# Fitting a helical minibinder to a phosphohydrolase

How can a small protein cover greasy patches on a surface while satisfying the charged and polar groups between them? That is the problem posed by this site on a metal dependent phosphohydrolase from Selenomonadales.

Target sequence: MRQISLNDVIPGMTLARHLLNKKGQVLLASGVTLTEEYLDKLRALDVNALFIRDNRYADIKIPEYLSLETQQRALAILSTTMEKVNRGENFAMDPICSLASDIVEELILQPSVAIQLTGIATHDDYTLAHSLNCAIYTALLARFCNFSILQIKEITCGALLHDLGKIEVDKEIINKPDRLTEQEFGIIKQHPESGFHLLVNKRWEISSLVAHMAWQHHEKVDGTGYPRGLQGEEILNYARLLTITDVYEAITGHRPYRKAMEPDEAYNIIASGLGTSFDETYGRVFLSKIATYMPGMEVLLNTGDLAVVVSIPGSSPQRPVIRLISYPDGSPYMPTRDLRLADNPQILISKIQNRKE

Starting binder, 81 residues: SKYEEAFLRMIIDMLESGKAEAVHIFEQVDEFLDLWHESLSKENVDQINEAVFRVLREDSPETRRALAEVLKKVLREVAAR

Computed backbone of the complex, before any changes:
């Protein structure tokens, strides 16, 4: 599957991932053939990008981390929570903690997993998808870093809610546009602290470490972060995981104002920040688990052969299993052959076919 | 708005001070766009994104200066409204 701009979608392409609204309702189901009428509706809704599958490779399984039911429930719970916070109303932790537990349990059931694009997006509130995607990535990273299942559930809960304070900051900006001072300018940087205060009031329902994740997720290990300028291990280990995944999702996730960056480019950005922005140990684990290619992608090999990505080995996510499709002269492989790139180090992927770069 | 101009000035000051890491600059640019991308032309939004991604890919005085010049151009346009 590939994430492509809506402007590049051609009628007849197949949707690879469900398109959900902020209430968790399915607007377009995975597997739907995109018509011009559907594309017109998506343009009217300001949808910027879709995940597309190639029907020529319909036998290639495109795995999902979460069931559709869990995705729908996650968006609905997060949306309701954000709305209550926006109205100044109290919210219950039990639905969020139960959701975090279910997410972790669905992820644990996957025996060979890499960090792949989730494909979870909403057309009308990308901040909900951001929170859910961060929760998935952070849970996986915590698993790879050998945190206990109880810790992973706490980490997942904190990742789901880490940006809760943005609602309070956005309200200040909207409701008080004429009160600009140097101190009010600092309000934009206060969302970690606002999130902490919202969550610390829940300390009788959940570990205070969850509130500290919200406070610290913009701290940088070299002390150049905010709001406090914490350094190294002064930053909670839970937050040092989230710092990495928050940036990764921000770069690779859907935004109405920005085309998502490809995972191979995001890899390089995370790598350049090890030991400065990011915890070096957790960052190296994260980088070792990123899948730079998705199942169903067409790729050109350094041999000149055309291939398609079949599957992502958890032990070598950057060295996928590929299927040879055609020779350099364009003649087809008959029959096709599957090849483990992990076992063939001299064979390299030279480019992603159909990538606009 | 006053916040839009103040936020742009803050990011420009971060770039020119040399103190902030590229990821921190990206986070501030991303937050600025999250809040105000609808008030900007598509061209300006695309130029800001392209310039900040260049800083992320290769942090150098040249890439930082290029981002600062895009932000200064946008700031002049916002201030002129």
């Amino acid at each position: 599957m590939r994430q492509i701009s809506l402007n590049d979608v051609i009628p007849g392409m197949t949707l690879a991932r469900h398109l959900l609204n902020k209430k968790g309702q399915v607007l377009l189901a995975s597997g739907v053939t995109l018509t011009e009428e559907y594309l017109d509706k998506l343009r009217a809704l300001d949808v910027n990008a879709l995940f597309i599958r190639d029907n020529r490779y319909a036998d290639i399984k495109i795995p999902e981390y979460l069931s559709l039911e869990t995705q729908q429930r996650a968006l609905a719970i997060l949306s309701t929570t954000m709305e209550k916070v926006n109205r100044g109303e109290n919210f219950a932790m039990d639905p969020i903690c139960s959701l975090a537990s279910d997410i972790v349990e669905e992820l644990i059931l996957q025996p060979s997993v890499a960090i792949q694009l989730t494909g979870i997006a909403t057309h009308d509130d990308y901040t909900l998808a951001h929170s859910l995607n961060c929760a998935i990535y952070t849970a996986l990273l915590a698993r790879f870093c050998n945190f206990s299942i109880l810790q992973i559930k706490e980490i997942t809960c904190g990742a789901l809610l880490h940006d809760l304070g943005k609602i309070e900051v956005d309200k200040e900006i909207i409701n008080k546009p004429d009160r600009l001072t140097e101190q009010e300018f600092g309000i934009i940087k206060q969302h970690p602290e606002s999130g902490f205060h919202l969550l610390v009031n829940k300390r009788w329902e959940i570990s205070s470490l969850v509130a500290h994740m919200a406070w610290q997720h913009h701290e940088k290990v070299d002390g150049t972060g905010y709001p406090r300028g914490l350094q190294g291990e002064e930053i909670l280990n839970y937050a040092r995981l989230l710092t990495i995944t928050d940036v990764y999702e921000a770069i690779t996730g859907h935004r109405p104002y920005r085309k998502a960056m490809e995972p191979d480019e995001a890899y390089n950005i995370i790598a350049s920040g090890l030991g400065t922005s990011f915890d070096e140990t957790y960052g190296r684990v994260f980088l070792s688990k990123i899948a730079t290619y998705m199942p169903g992608m067409e790729v050109l090999l350094n041999t000149g052969d055309l291939a398609v990505v079949v599957s992502i080995p958890g032990s070598s996510p950057q060295r996928p299993v590929i299927r040879l499709i055609s020779y350099p002269d364009g003649s087809p492989y008959m029959p096709t052959r599957d090849l483990r790139l992990a076992d063939n180090p001299q064979i390299l992927i030279s480019k992603i076919q159909n990538r606009k770069e | 708005s006053k916040y839009e101009e103040a936020f742009l000035r803050m990011i420009i000051d971060m770039l020119e001070s040399g103190k902030a890491e590229a990821v921190h600059i990206f986070e501030q640019v991303d937050e600025f766009l999250d809040l105000w991308h609808e008030s900007l032309s598509k061209e300006n939004v695309d130029q800001i994104n392209e310039a900040v991604f260049r800083v992320l890919r290769e942090d150098s005085p040249e890439t930082r200066r290029a981002l600062a010049e895009v932000l200064k151009k946008v700031l002049r346009e916002v201030a002129a409204r």

All structures and binding effects here are inferred by computation, and none has been observed experimentally. Each candidate is made from the incumbent, the best design so far. Mutations are always in the binder, and every residue numbered above 100 belongs to the target.

## 1. E21K

The binder's loop residue E21 lies near another negative charge, the target's D222. What does reversing its charge with E21K do?

Result: Predicted binding is reduced, and the starting design stays. K21 forms a salt bridge with D222 and touches T224, so the contacts do not explain the loss.

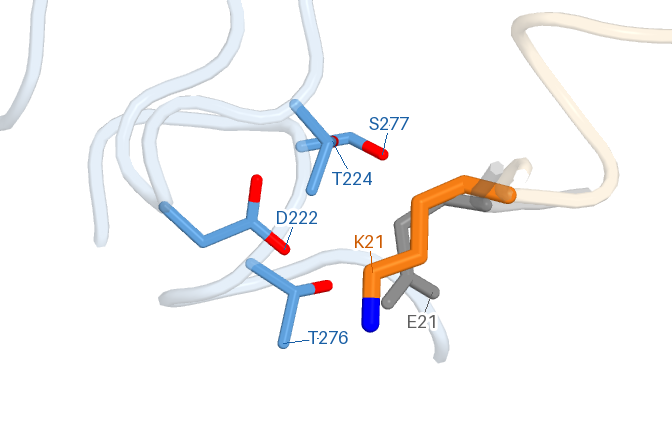
E21K near target D222 and T224, with the old side chain gray, the new one orange and target residues blue. Each close-up shows one of several predicted models, with close polar atoms joined by dashes; only those that persist from model to model count as bonds in the text.

## 2. E21Q, F26T, E27D, L33V

In helix 2, F26 rests against A250, I251 and R258, and L33 against Y257. E27 hydrogen-bonds to H218 and pairs with K220, close to acidic D246. What if F26T, E27D and L33V shorten all three, while E21Q removes the charge beside D222?

Result: The candidate ranks far lower and is dropped. It has no reliable docking position, perhaps because the shorter side chains cannot reach their partners.

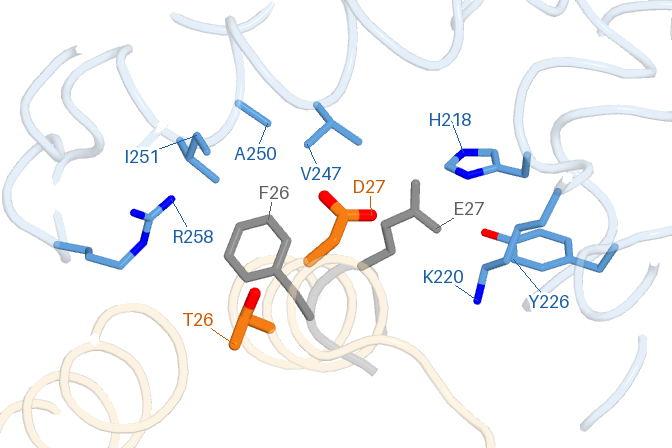
E27D and F26T among target H218, K220, A250, I251 and R258.

## 3. K2P

K2, at the start of helix 1, leans on target L180. How does the rigid ring of K2P fare here?

Result: Predicted binding is improved, giving a new incumbent. P2 meets P177, and binder S1 gains a hydrogen bond to the I174 backbone and contact with N175, though L35 leaves I173. Proline is often comfortable at a helix start and may help position this tip.

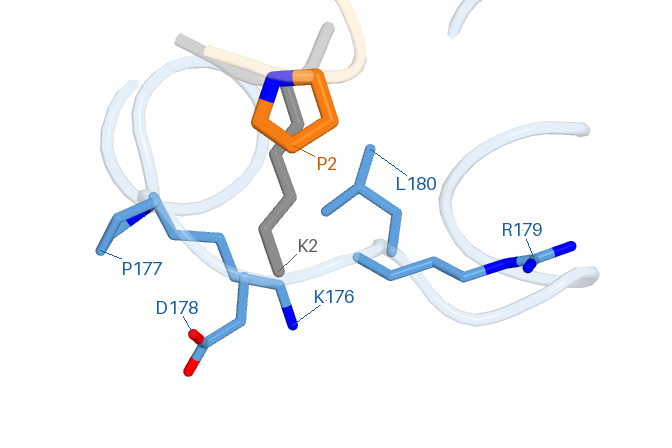
K2P beside the target loop from K176 to L180.

## 4. Y3M

Y3 of helix 1 now sits against the target's hydrophobic L180, F185 and I188. What happens when Y3M trades its ring for a flexible chain?

Result: Predicted binding is essentially unchanged, so Y3 stays. M3 touches I174, L180, E184 and I188, suggesting that this patch accepts more than one shape of nonpolar surface.

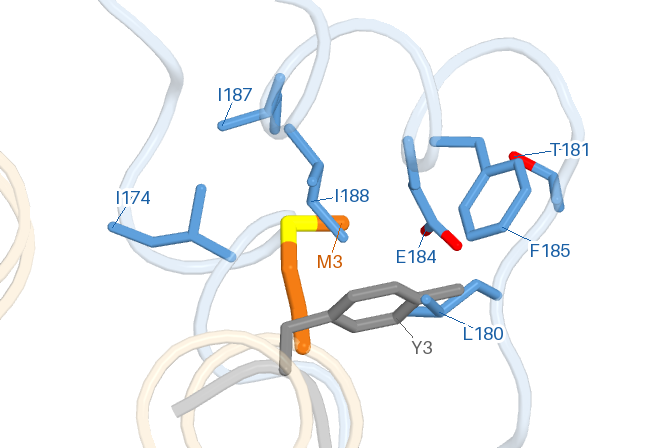
Y3M with target I174, L180, E184, F185 and I188.

## 5. V23Q

V23 in helix 2 nestles against target V247, S277 and F278. How does the longer, polar side chain of V23Q compare?

Result: The mutation is computed to be unfavorable and is not kept. Q23 hydrogen-bonds to S272, S277 and the I269 backbone but loses V247. Those bonds probably fail to repay the lost hydrophobic contact and the cost of stripping water from an amide.

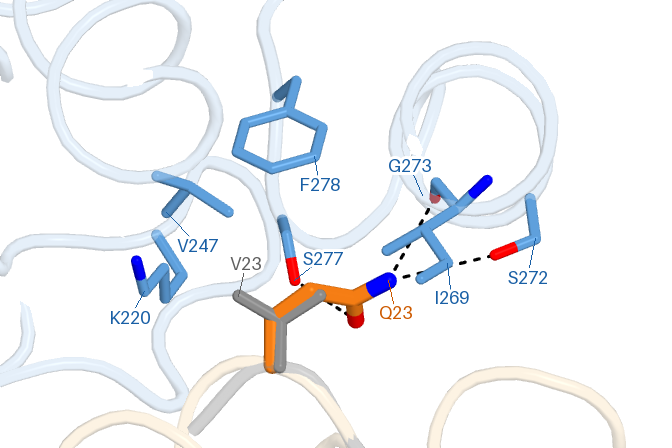
V23Q amid target V247, I269, S272, S277 and F278.

## 6. L33D, F53K, L56P, R57S

L33 touches Y257. In helix 3, F53 contacts R258 and M261, L56 meets I269, and R57 pairs with E265. What follows from combining L33D, F53K, L56P and R57S?

Result: Predicted binding is greatly reduced, and the incumbent holds. The binder docks differently, with D33 grazing Y257, K53 grazing R179, and neither P56 nor S57 making lasting contact. Lost hydrophobic surface and a proline within the helix may both contribute.

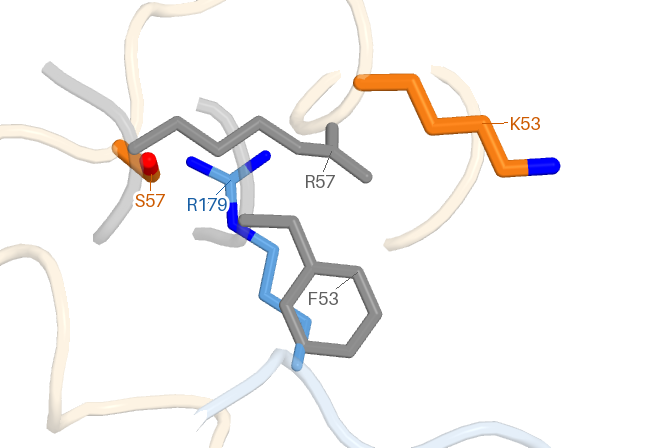
F53K and R57S with target R179, the incumbent overlaid on the candidate's pose.

## 7. V23L, L35W, F53Y, L56W

V23 contacts V247, S277 and F278, while L35 only skims V169, I174 and I188. F53 lies on R258 and M261, and L56 on I269. What does enlarging them with V23L, L35W, F53Y and L56W do?

Result: This set is predicted to destabilize the complex strongly and is discarded. Both tryptophans find additional neighbors, but L23 retains only F278 and Y53 only M261. The binder shifts, and S1 and H24 lose their hydrogen bonds to the target backbone. The added bulk may push it out of place.

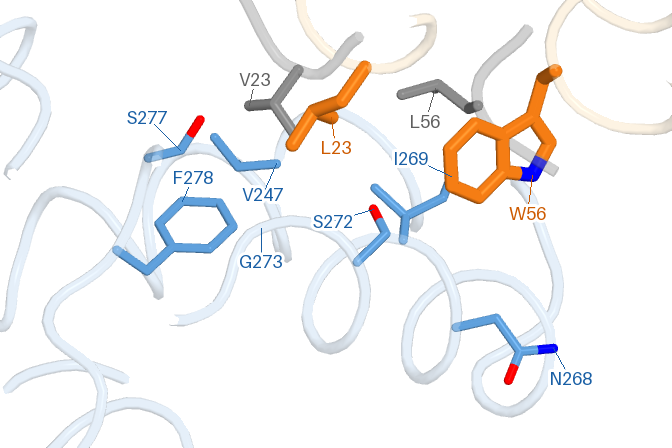
V23L and L56W near target V247, N268, I269, S272 and F278.

## 8. P2K, E21S, H24E, D30E

P2 touches P177, and E21 sits near D222. In helix 2, H24 bonds to the T224 backbone and contacts Y226, while D30 engages Y257 and R258. Where do P2K, E21S, H24E and D30E leave the design?

Result: It ranks about the same, and the incumbent remains. E30 preserves the hydrogen bond and salt bridge of D30, E24 keeps only Y226, and K2 and S21 make faint contacts. Binder D34 gains a bond to Y257 as F26 loses R258, so gains and losses may cancel.

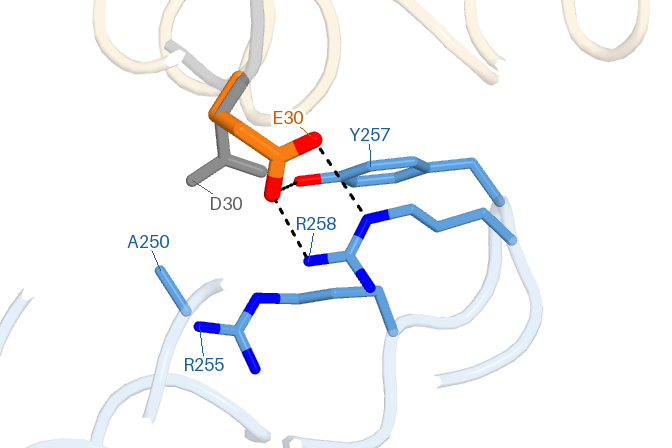
D30E beside target Y257 and R258.

## 9. S1A, F26Y, E31A, L56N

The terminal S1 contacts I174 and N175, F26 covers A250, I251 and R258, and L56 touches I269. E31 in helix 2 brushes I188, H191 and Y226. What do S1A, F26Y, E31A and L56N do together?

Result: They rank far lower and are set aside. No dependable bound arrangement emerges. Polar groups at the hydrophobic contacts of positions 26 and 56 are a possible cause, but no mutation is isolated.

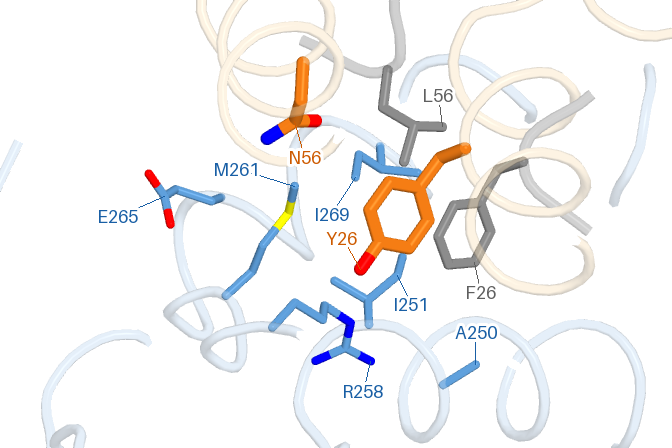
F26Y and L56N with target A250, I251, R258 and I269.

## 10. P2A, E21K, E27M, Q28E

P2 meets P177, E21 neighbors D222, E27 bonds to H218 and K220, and the adjacent Q28 lightly touches Y226. How does the site respond to P2A, E21K, E27M and Q28E?

Result: The combination is computed to be highly unfavorable and is not adopted. A2 makes a backbone hydrogen bond with K176, E28 pairs with K189, and M27 touches V247 and A250, while H24 loses Y226. Giving up the polar partners of E27 may be costly, although E21K was already unfavorable alone.

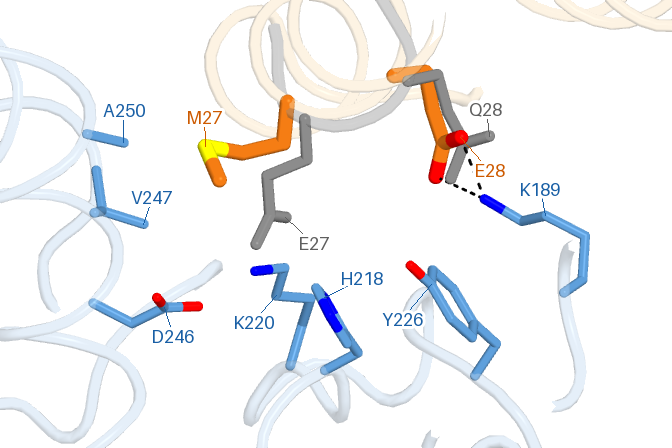
E27M and Q28E among target K189, H218, K220, Y226 and V247.

## 11. Q28I

Q28 makes only glancing contact with target Y226. Does it matter if Q28I makes this position hydrophobic?

Result: Predicted binding is sharply reduced, so Q28 stays. I28 merely brushes I188 and Y226. Elsewhere, S1 loses I174 and N175, Y3 loses I188, and binder E31 and D34 approach acidic D170. The local contacts explain little, and the penalty may come from these wider changes.

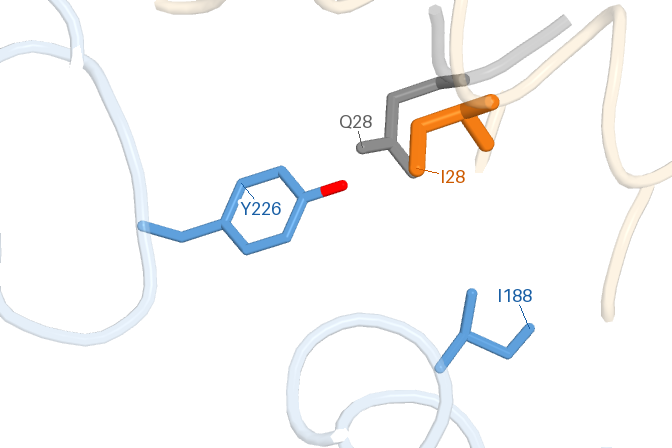
Q28I next to target I188 and Y226.

## 12. Y3M, H24R, F32Y, F53W

Y3 contacts L180, F185 and I188, H24 engages T224 and Y226, and F53 meets R258 and M261. F32 in helix 2 has no regular target partner. What comes of Y3M, H24R, F32Y and F53W?

Result: The candidate ranks higher, and all four mutations carry forward. W53 adds I251 and M3 adds I174, while R24 preserves the histidine's contacts and Y32 remains unengaged. Broader hydrophobic coverage is a plausible reason, though Y3M alone made little difference.

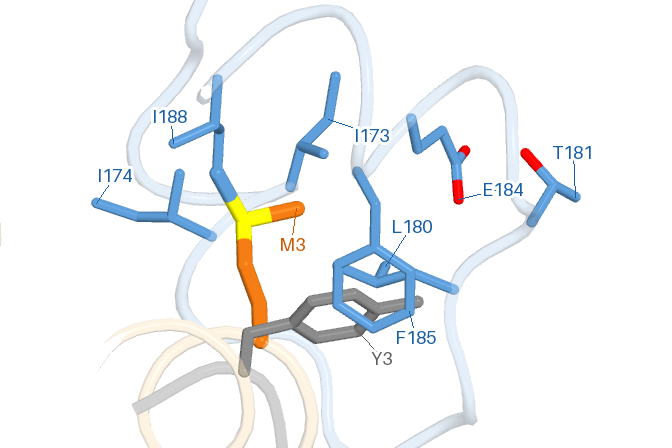
Y3M against target I174, L180, F185 and I188.

## 13. E21N, I25V, H37Y, E38K

E21 now skims T224, T276 and S277. Along helix 2, I25 lacks a consistent target contact, H37 touches Y257, and E38 pairs with K171. What is the net effect of E21N, I25V, H37Y and E38K?

Result: The set is predicted to stabilize the complex and becomes the incumbent. N21 hydrogen-bonds to T224 and S277, Y37 spans P256 and Y257, and V25 and K38 have no lasting target partners. Binder E31 also bonds to H191, and L35 regains I173. Together these gains may outweigh the lost salt bridge and several contacts lost at the binder's N-terminus.

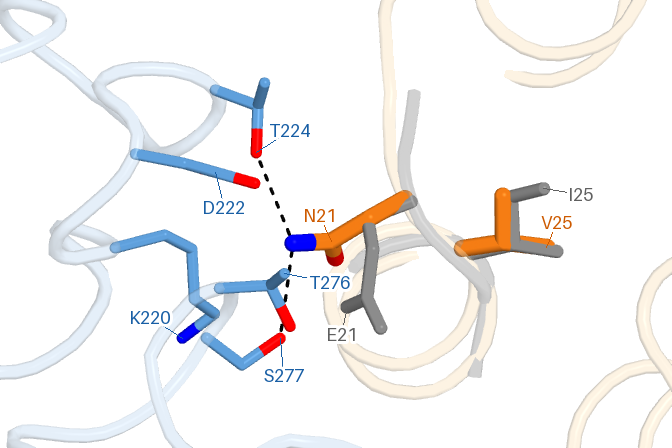
E21N and I25V with target D222, T224, T276 and S277.

## 14. E31P, L35A, Y37M, N49L

E31 bonds to H191 and Y226, L35 touches I173, and Y37 covers P256 and Y257. N49 in helix 3 bonds to the Y257 backbone and contacts R258. How do E31P, L35A, Y37M and N49L fare?

Result: The candidate ranks far lower, leaving the incumbent in place. Its position on the target is uncertain. Proline may distort helix 2, and neither P31 nor L49 can supply the former side-chain hydrogen bonds.

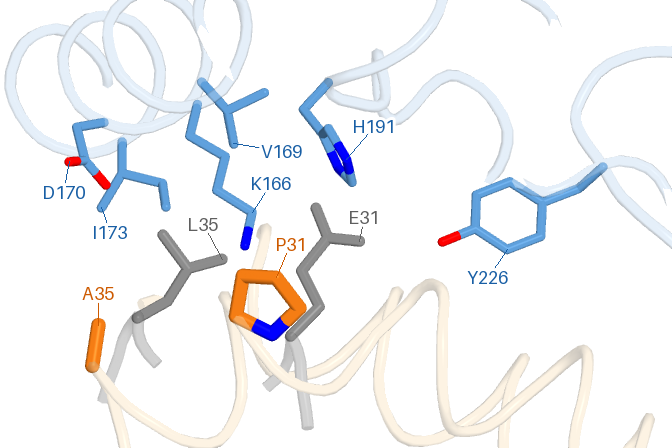
E31P and L35A near target I173, H191 and Y226, the candidate overlaid on the incumbent's pose.

## What does this target want?

The best design is candidate 13, which ranks far higher than the start and has a confidently predicted interface. It carries K2P, Y3M, E21N, H24R, I25V, F32Y, H37Y, E38K and F53W.

Final sequence: SPMEEAFLRMIIDMLESGKANAVRVFEQVDEYLDLWYKSLSKENVDQINEAVWRVLREDSPETRRALAEVLKKVLREVAAR

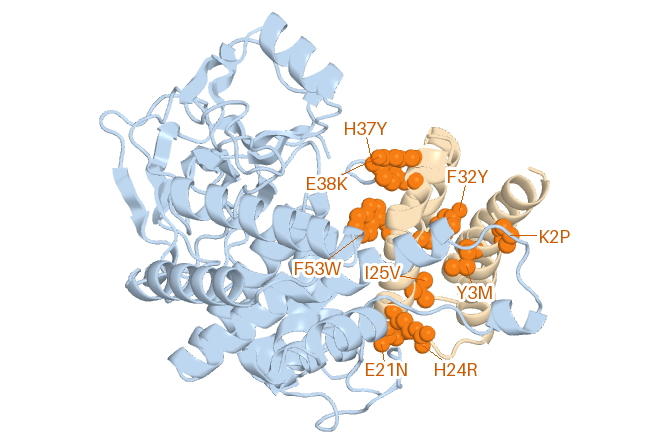
The whole final complex, with the target pale blue, the binder pale orange and side chains that differ from the start as orange spheres.

The predictions favor a binder whose helix 2 mixes fitted hydrophobic groups with well-placed polar ones. That means compact V23 against target V247 and F278, aromatic F26 over A250 and I251, and glutamine at 28 beside Y226. Acids at binder positions 27, 30 and 34 pair with K220, R258 and K166, while E31 hydrogen-bonds to H191 and Y226.

Around this core, the predictions favor proline at 2 and accept tyrosine or methionine at 3. A neutral amide at 21 and large aromatics at 37 and 53 belong to higher-ranking combinations, although their separate contributions are unknown.

The predictions argue against glutamine at 23, isoleucine at 28 and lysine at 21. With less certainty, because these changes came in groups, they also disfavor prolines within helices, enlarging many contact residues at once, and replacing F26, E27, N49 or L56.